# Changing a minibinder against a tetratricopeptide repeat protein

The target was a tetratricopeptide repeat protein from Nitrospinota, or possibly one domain of it: MKRLAFILVLLFFSFTSSCSNSPELALKLPNEANPEANKHNDEGISHYNQGHYNEALKHFHMASEVDSRIGESHYNEAISLDALGRHGEATDHFFVARKYASGNLAILQSQILNAHAPMDREGS

The starting design was a 66-residue helical minibinder: SEEEAKRRFTEAMRANGASEAEIEKWWKTFRMARESKRQIAADRGEPVTDDEVIEFLAEHYRQKNQ

The two are predicted to dock like this:
Amino acid sequence: MKRLAFILVLLFFSFTSSCSNSPELALKLPNEANPEANKHNDEGISHYNQGHYNEALKHFHMASEVDSRIGESHYNEAISLDALGRHGEATDHFFVARKYASGNLAILQSQILNAHAPMDREGS
Amino acid sequence: SEEEAKRRFTEAMRANGASEAEIEKWWKTFRMARESKRQIAADRGEPVTDDEVIEFLAEHYRQKNQ
Repeated sequence: MKRLAFILVLLFFSFTSSCSNSPELALKLPNEANPEANKHNDEGISHYNQGHYNEALKHFHMASEVDSRIGESHYNEAISLDALGRHGEATDHFFVARKYASGNLAILQSQILNAHAPMDREGS
Repeated sequence: SEEEAKRRFTEAMRANGASEAEIEKWWKTFRMARESKRQIAADRGEPVTDDEVIEFLAEHYRQKNQ
């Protein structure tokens, strides 16, 4: 029995597991958000879950246009932009999402957000 | 002071069963949450206290881990 064949199966399996990393979960807006912003964000989530990131981005952006101080819609723009490979634009929206997170732990403890917008200056 | 805020935060988290490693992680979360709430409150002209943020995060920790 060839150890090389066994190693190749393990490497293939590990590579498959790495490729199965879950996409980031898009966030619902808080219940008290403007109903029009909620509608656009929900439509964006539907597209995002289908991998339609350009359409998702358009809808998430529309939600942010209704109320630009919603951390969740900016977070959703950021993950859509990141999925599209527009990493610099994603970073800008991750900063805004953190600014308006209020206390949403899905935003504040997000690994992808922290990779783009690292925990800032200590002691400030 | 920041030391006093960290001490009170630590005590609140320990009271809810958090480990020292969890407390260090959530201290970073606390500072981000405090800054966000201060930014939002500044638009409304109201201050945000450390105790308000501590209770907010302690409640979320309880809900997640209880």

The site on the target centred on a stretch of helix and loop from Arg98 to Gln109. It offered small loop residues (Ala101, Ser102, Gly103) next to the hydrophobic Leu105 and Leu108. It also took in Arg69, Asn114 and a loop from Pro118 to Arg121, which includes Met119.

Every structure here was predicted, and every verdict on binding was computed from those structures rather than measured. Each variant was made from the best design so far, called the parent, and compared with it.

1. The first change modelled was Lys28→Tyr, and it appeared to enhance binding. The starting design could not be placed reliably on the target. Now Tyr28, on the binder's second helix, lay against target Met119 and hydrogen-bonded to its backbone. Tyrosine pairs a ring that suits methionine with a hydroxyl that suits exposed backbone, which may have anchored the binder. This variant became the parent.

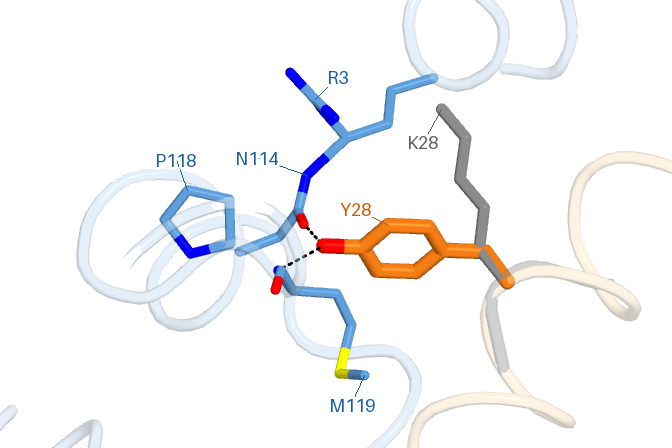
Lys28→Tyr near target Asn114, Pro118 and Met119, with the old binder laid onto the new pose, the old side chain gray, the new one orange and target residues blue. The close-ups each come from a single predicted structure, whose polar contacts are dashed; a bond that most other predictions lack is treated as absent in the text.

2. Ile40→Gly was flagged for a large predicted loss of affinity. In the parent, Ile40 on the second helix rested against target Tyr100 and Ser102, but with glycine the binder had no dependable placement. Glycine removes the side chain altogether and tends to loosen helices, which may have unsettled this part of the binding face.

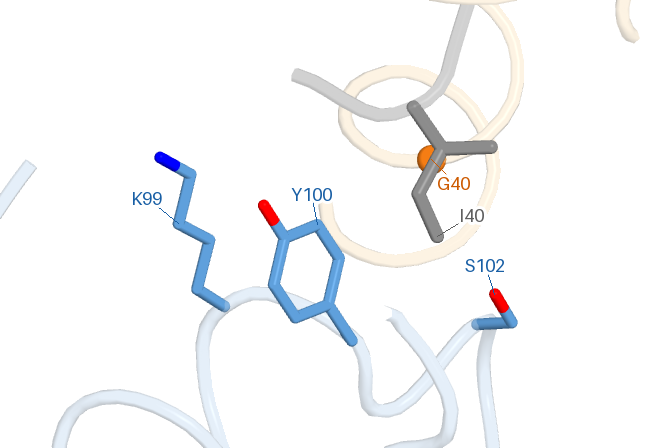
Ile40→Gly beside target Lys99, Tyr100 and Ser102.

3. For Ala33→Val, predicted affinity showed a steep decline from the parent. Ala33, midway along the second helix, had sat against target Leu108, and the variant yielded no convincing complex. Valine is bulkier and branches close to the backbone, so it probably crowded a spot suited to a methyl group.

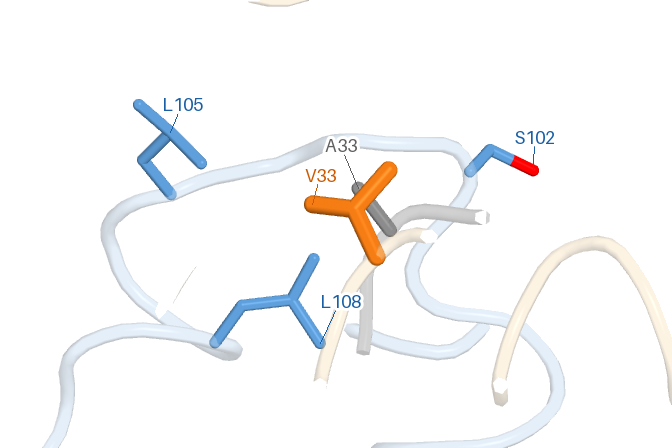
Ala33→Val with target Ser102, Leu105 and Leu108.

4. Consider Tyr28→Arg, which was predicted to hurt binding. Arginine kept neither the packing nor the backbone hydrogen bond at target Met119, and found no lasting partner of its own. Binder Ala33 also lost touch with target Leu108. A flexible, charged chain seemed a poor substitute for the ring.

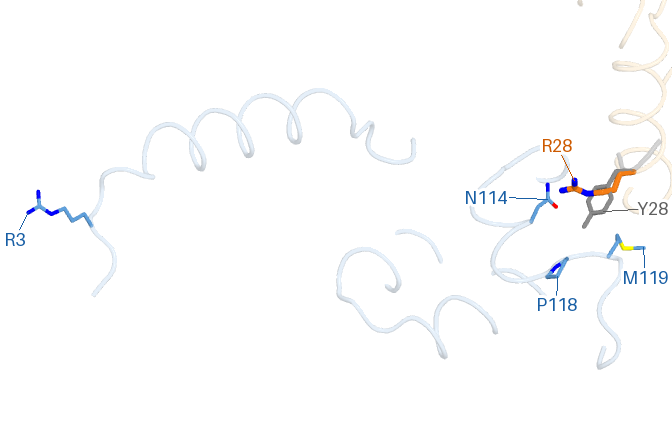
Tyr28→Arg near target Asn114, Pro118 and Met119.

5. With Glu24→Lys + Tyr28→Lys + Lys64→Gln in place, the binder was predicted to underperform the parent. Position 24 had no consistent contact either way. Lys28 gave up target Met119 and only grazed Gly123 and Ser124, while position 64, on the third helix, stayed at the fringe of the site. Binder Arg31 settled against target Met119, but binder Ala33 left target Leu108. Losing the tyrosine was the likeliest cause, although the changes were not separated.

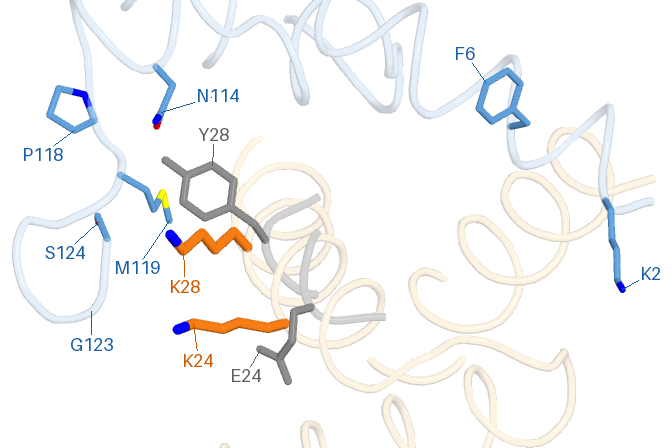
Tyr28→Lys and Glu24→Lys, with target residues including Met119, Gly123 and Ser124.

6. The model said Thr29→Ile greatly weakened the interface. Thr29, on the second helix, had touched target Leu108 and Gln109 and hydrogen-bonded to the latter. With isoleucine, the binder's position became uncertain. The larger side chain has no hydroxyl, so either crowding or lost polarity could have been responsible.

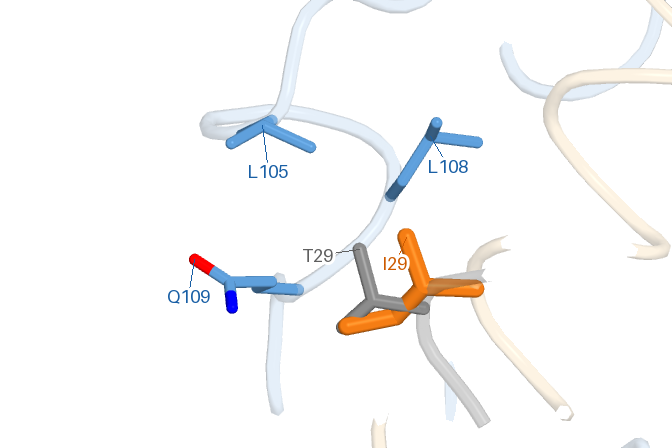
Thr29→Ile beside target Leu105, Leu108 and Gln109.

7. When Arg31→Trp was modelled, it appeared to impair binding severely. Arg31, on the second helix, had only brushed target Met119 and Asp120, yet no reliable complex survived its replacement. Such faint contacts did not explain a loss this large, though tryptophan's bulk may have been hard to accommodate.

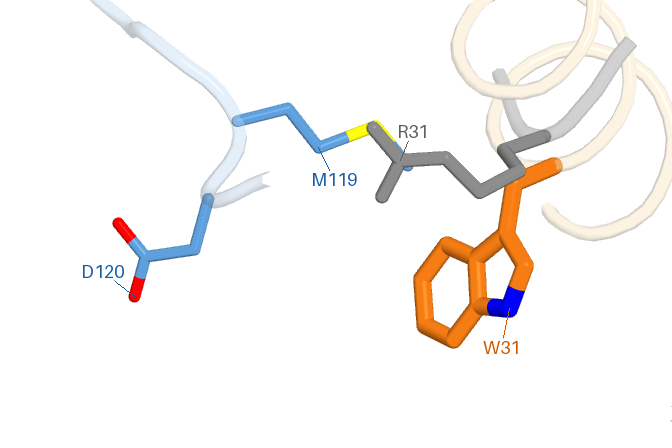
Arg31→Trp next to target Met119 and Asp120.

8. Lys37→Met drew a flag for a large drop in predicted affinity. Lys37, on the second helix, had leaned on target Ser102, and the variant could not be docked with confidence. Methionine has similar reach without the charge, and the parent's contact did not reveal why the swap cost so much in this background.

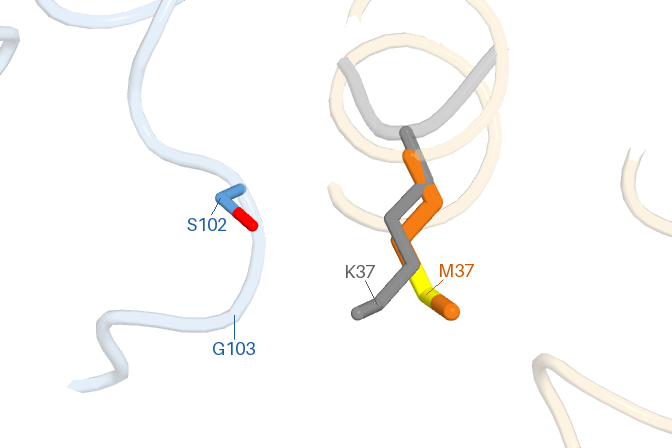
Lys37→Met near target Ser102 and Gly103, with the variant laid onto the earlier design's pose.

9. For Phe56→His, predicted affinity improved over the parent. Phe56, on the third helix, had lain against target Gly103. Histidine kept that contact and added a hydrogen bond to the glycine's backbone. Glycine leaves its backbone accessible, which plausibly favoured a ring with polar nitrogens. Elsewhere, binder Arg31 packed against target Met119, and binder Lys64 hydrogen-bonded to target Gln109. His56 was carried forward with Tyr28.

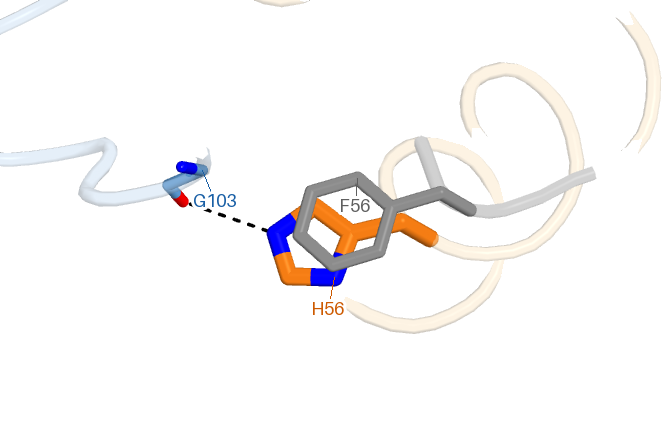
Phe56→His beside target Gly103.

10. Take His60→Ile, which was predicted to hurt binding badly. On the third helix, isoleucine retained histidine's contact with target Leu105 and also reached Gly103. However, binder Tyr28 lost its hydrogen bond to target Met119 while gaining contact with Asn114, and binder Trp26 left target Gln109. Binder Ser36 also traded a backbone hydrogen bond at target Ala101 for one at Arg98. A branched, nonpolar side chain may have shifted the wider interface, outweighing any extra local packing.

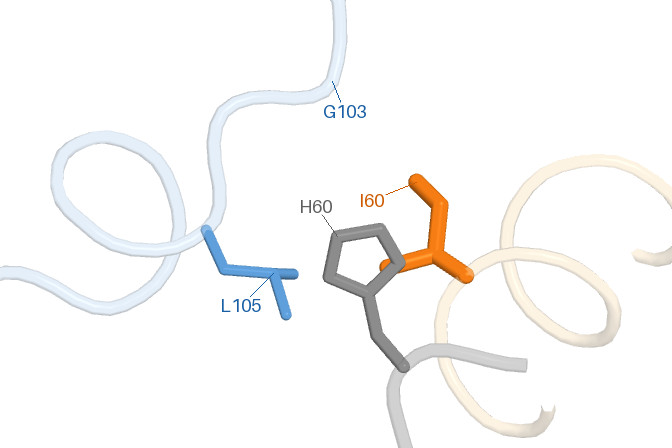
His60→Ile with target Gly103 and Leu105.

11. With Met32→Ile in place, predicted binding fell far short of the parent's. From the second helix, Met32 had spanned target Arg98, Leu108 and Met119, linking separate parts of the site. The variant had no trustworthy pose. Isoleucine is also hydrophobic, so methionine's length and flexibility were probably what mattered.

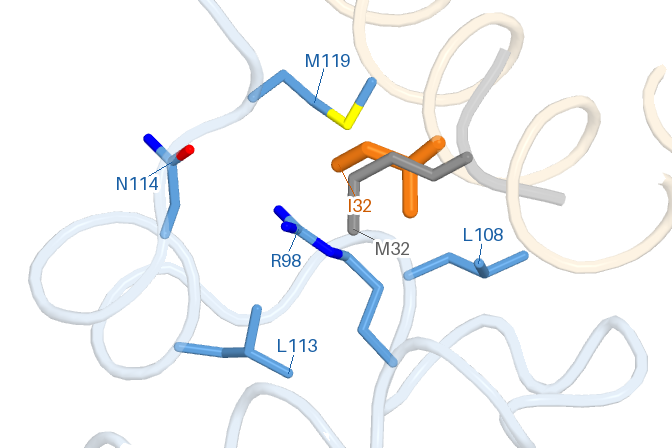
Met32→Ile among target residues including Arg98, Leu108 and Met119.

12. According to the model, Arg31→Pro + Met32→Gln + Gln39→Met sharply weakened the interface. In the parent, Arg31 and Met32 both met target Met119, and binder Gln39 lay against target Lys99. No clear binding arrangement remained. Proline could have disrupted the second helix, and glutamine put a polar group in a largely hydrophobic spot, but no single change could be blamed.

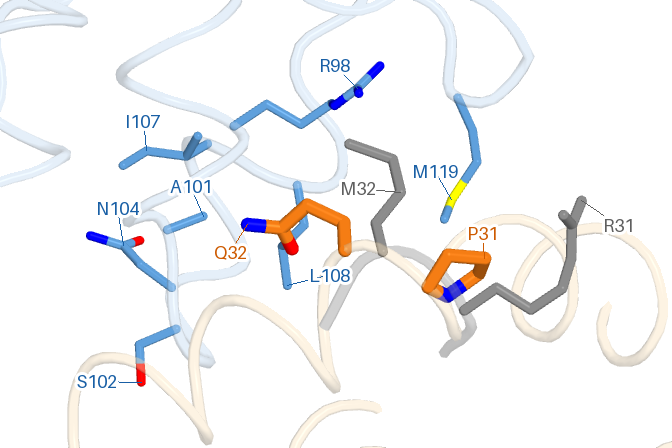
Met32→Gln and Arg31→Pro near target Arg98, Leu108 and Met119, with the variant laid onto the earlier design's pose.

13. Modelled together, Ser36→Ala + Asp43→Gln + Lys64→Tyr appeared to impair binding heavily. Binder Ser36 had hydrogen-bonded to the target backbone at Lys99, Ala101 and Ser102. Binder Asp43 had formed a salt bridge with target Arg69, and binder Lys64 a hydrogen bond with target Gln109. The variant could not be placed reliably. Removing the hydroxyl and the negative charge plausibly hurt, though each change's share was unknown.

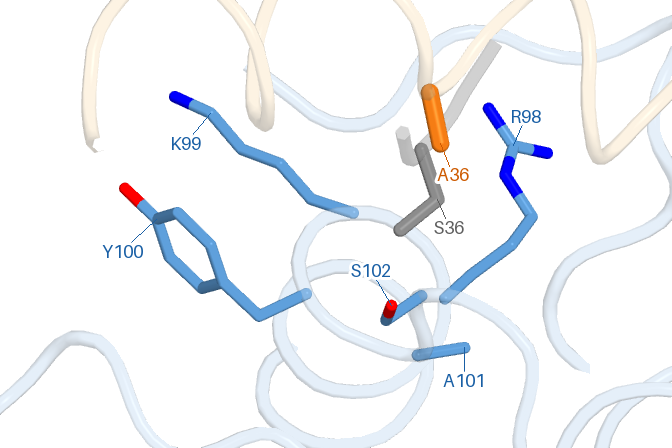
Ser36→Ala beside target Arg98 through Ser102, with the variant laid onto the earlier design's pose.

14. His60→Gln was flagged for a predicted gain in affinity. Glutamine rested against target Leu105 as histidine had, and binder Lys37 gained a hydrogen bond to target Ser102. The local contacts did not explain the gain, but a flexible polar side chain may have fitted here more easily than a ring or a branched isoleucine. Gln60 joined the parent.

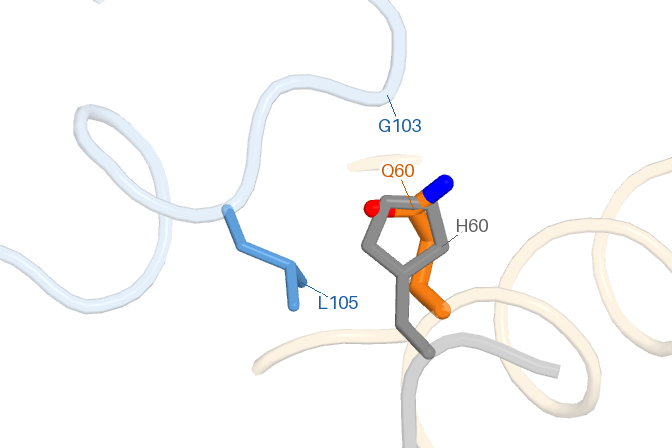
His60→Gln with target Gly103 and Leu105.

15. For Lys37→Met + Ile40→Ala + Lys64→Gln, predicted affinity rose above the parent's. Met37 lost the hydrogen bond to target Ser102 but packed against it and Gly103. Binder Ala40 left target Tyr100 and only skimmed Ser102, while binder Gln64 kept the hydrogen bond to target Gln109. Binder Ser36 gained contact with target Ala101 and moved a backbone hydrogen bond from Lys99 to Gly103. Binder Thr29 shifted from target Leu108 to Leu105 and lost its hydrogen bond to Gln109. Met37 alone had fared very poorly in an earlier parent, so its effect seemed to depend on context, perhaps including a smaller neighbour one helical turn away. All three changes were kept, and none could be credited individually.

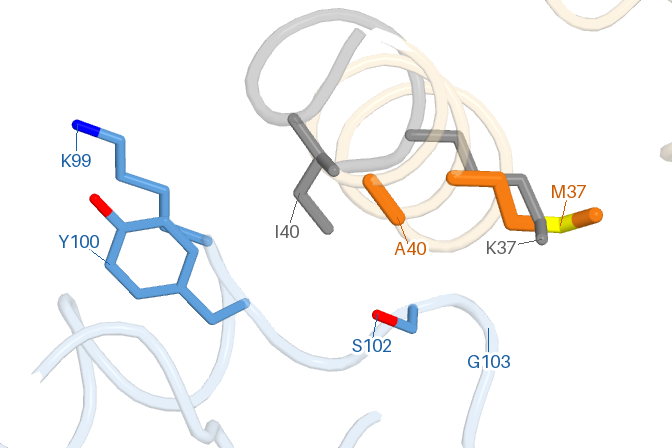
Lys37→Met and Ile40→Ala near target Lys99, Tyr100, Ser102 and Gly103.

16. Carrying Tyr28→Lys + Arg31→Leu + Gln63→Lys, the binder trailed the parent in predicted binding. Lys28 scarcely reached target Met119 and lacked tyrosine's backbone hydrogen bond. Binder Leu31 lay against target Met119 and Ser124, and position 63, on the third helix, had no stable contact before or after. Binder Thr29 regained its hydrogen bond to target Gln109. The changes were not isolated, but the decline matched the other variants that removed Tyr28.

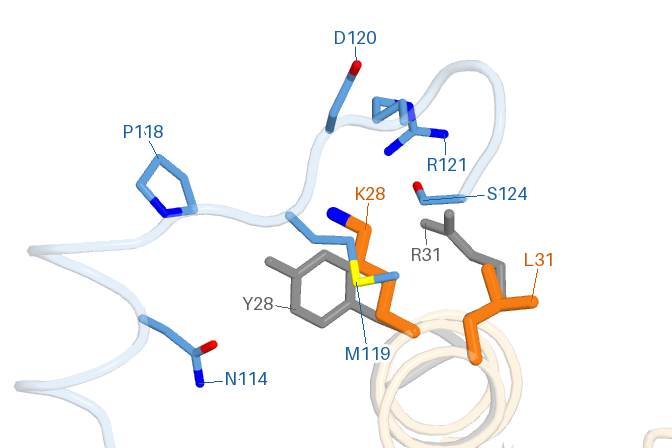
Arg31→Leu and Tyr28→Lys, with target residues including Pro118, Met119 and Ser124.

The best design was variant 15, which had a confidently predicted interface and far better computed binding than the start. It carried Lys28→Tyr + Lys37→Met + Ile40→Ala + Phe56→His + His60→Gln + Lys64→Gln.

Its sequence was: SEEEAKRRFTEAMRANGASEAEIEKWWYTFRMARESMRQAAADRGEPVTDDEVIEHLAEQYRQQNQ

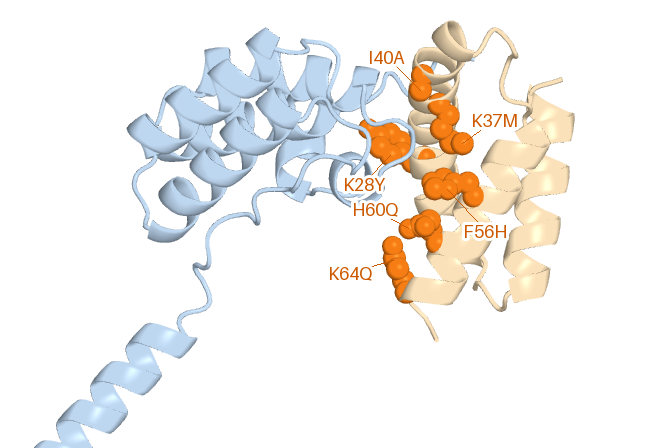
The whole final complex, with the target pale blue, the binder pale orange and side chains that differ from the start as orange spheres.

For this target, the predictions favoured an interface carried mainly by the binder's second helix. They preferred tyrosine at 28 for target Met119 and its backbone, and a long, flexible methionine at 32 to span target Arg98, Leu108 and Met119. Small side chains suited positions 29 and 33. The best design also kept Ser36 bonded to the target's loop backbone and Asp43 paired with target Arg69, although neither was tested alone. Met37 and Ala40 were favoured only as part of a combination.

On the third helix, the predictions favoured polar side chains: histidine at 56 for the backbone of target Gly103, and glutamine at 60 beside target Leu105. Either lysine or glutamine at 64 could hydrogen-bond to target Gln109. The predictions argued against lysine or arginine at 28, isoleucine at 29, 32 or 60, tryptophan at 31, valine at 33 and glycine at 40.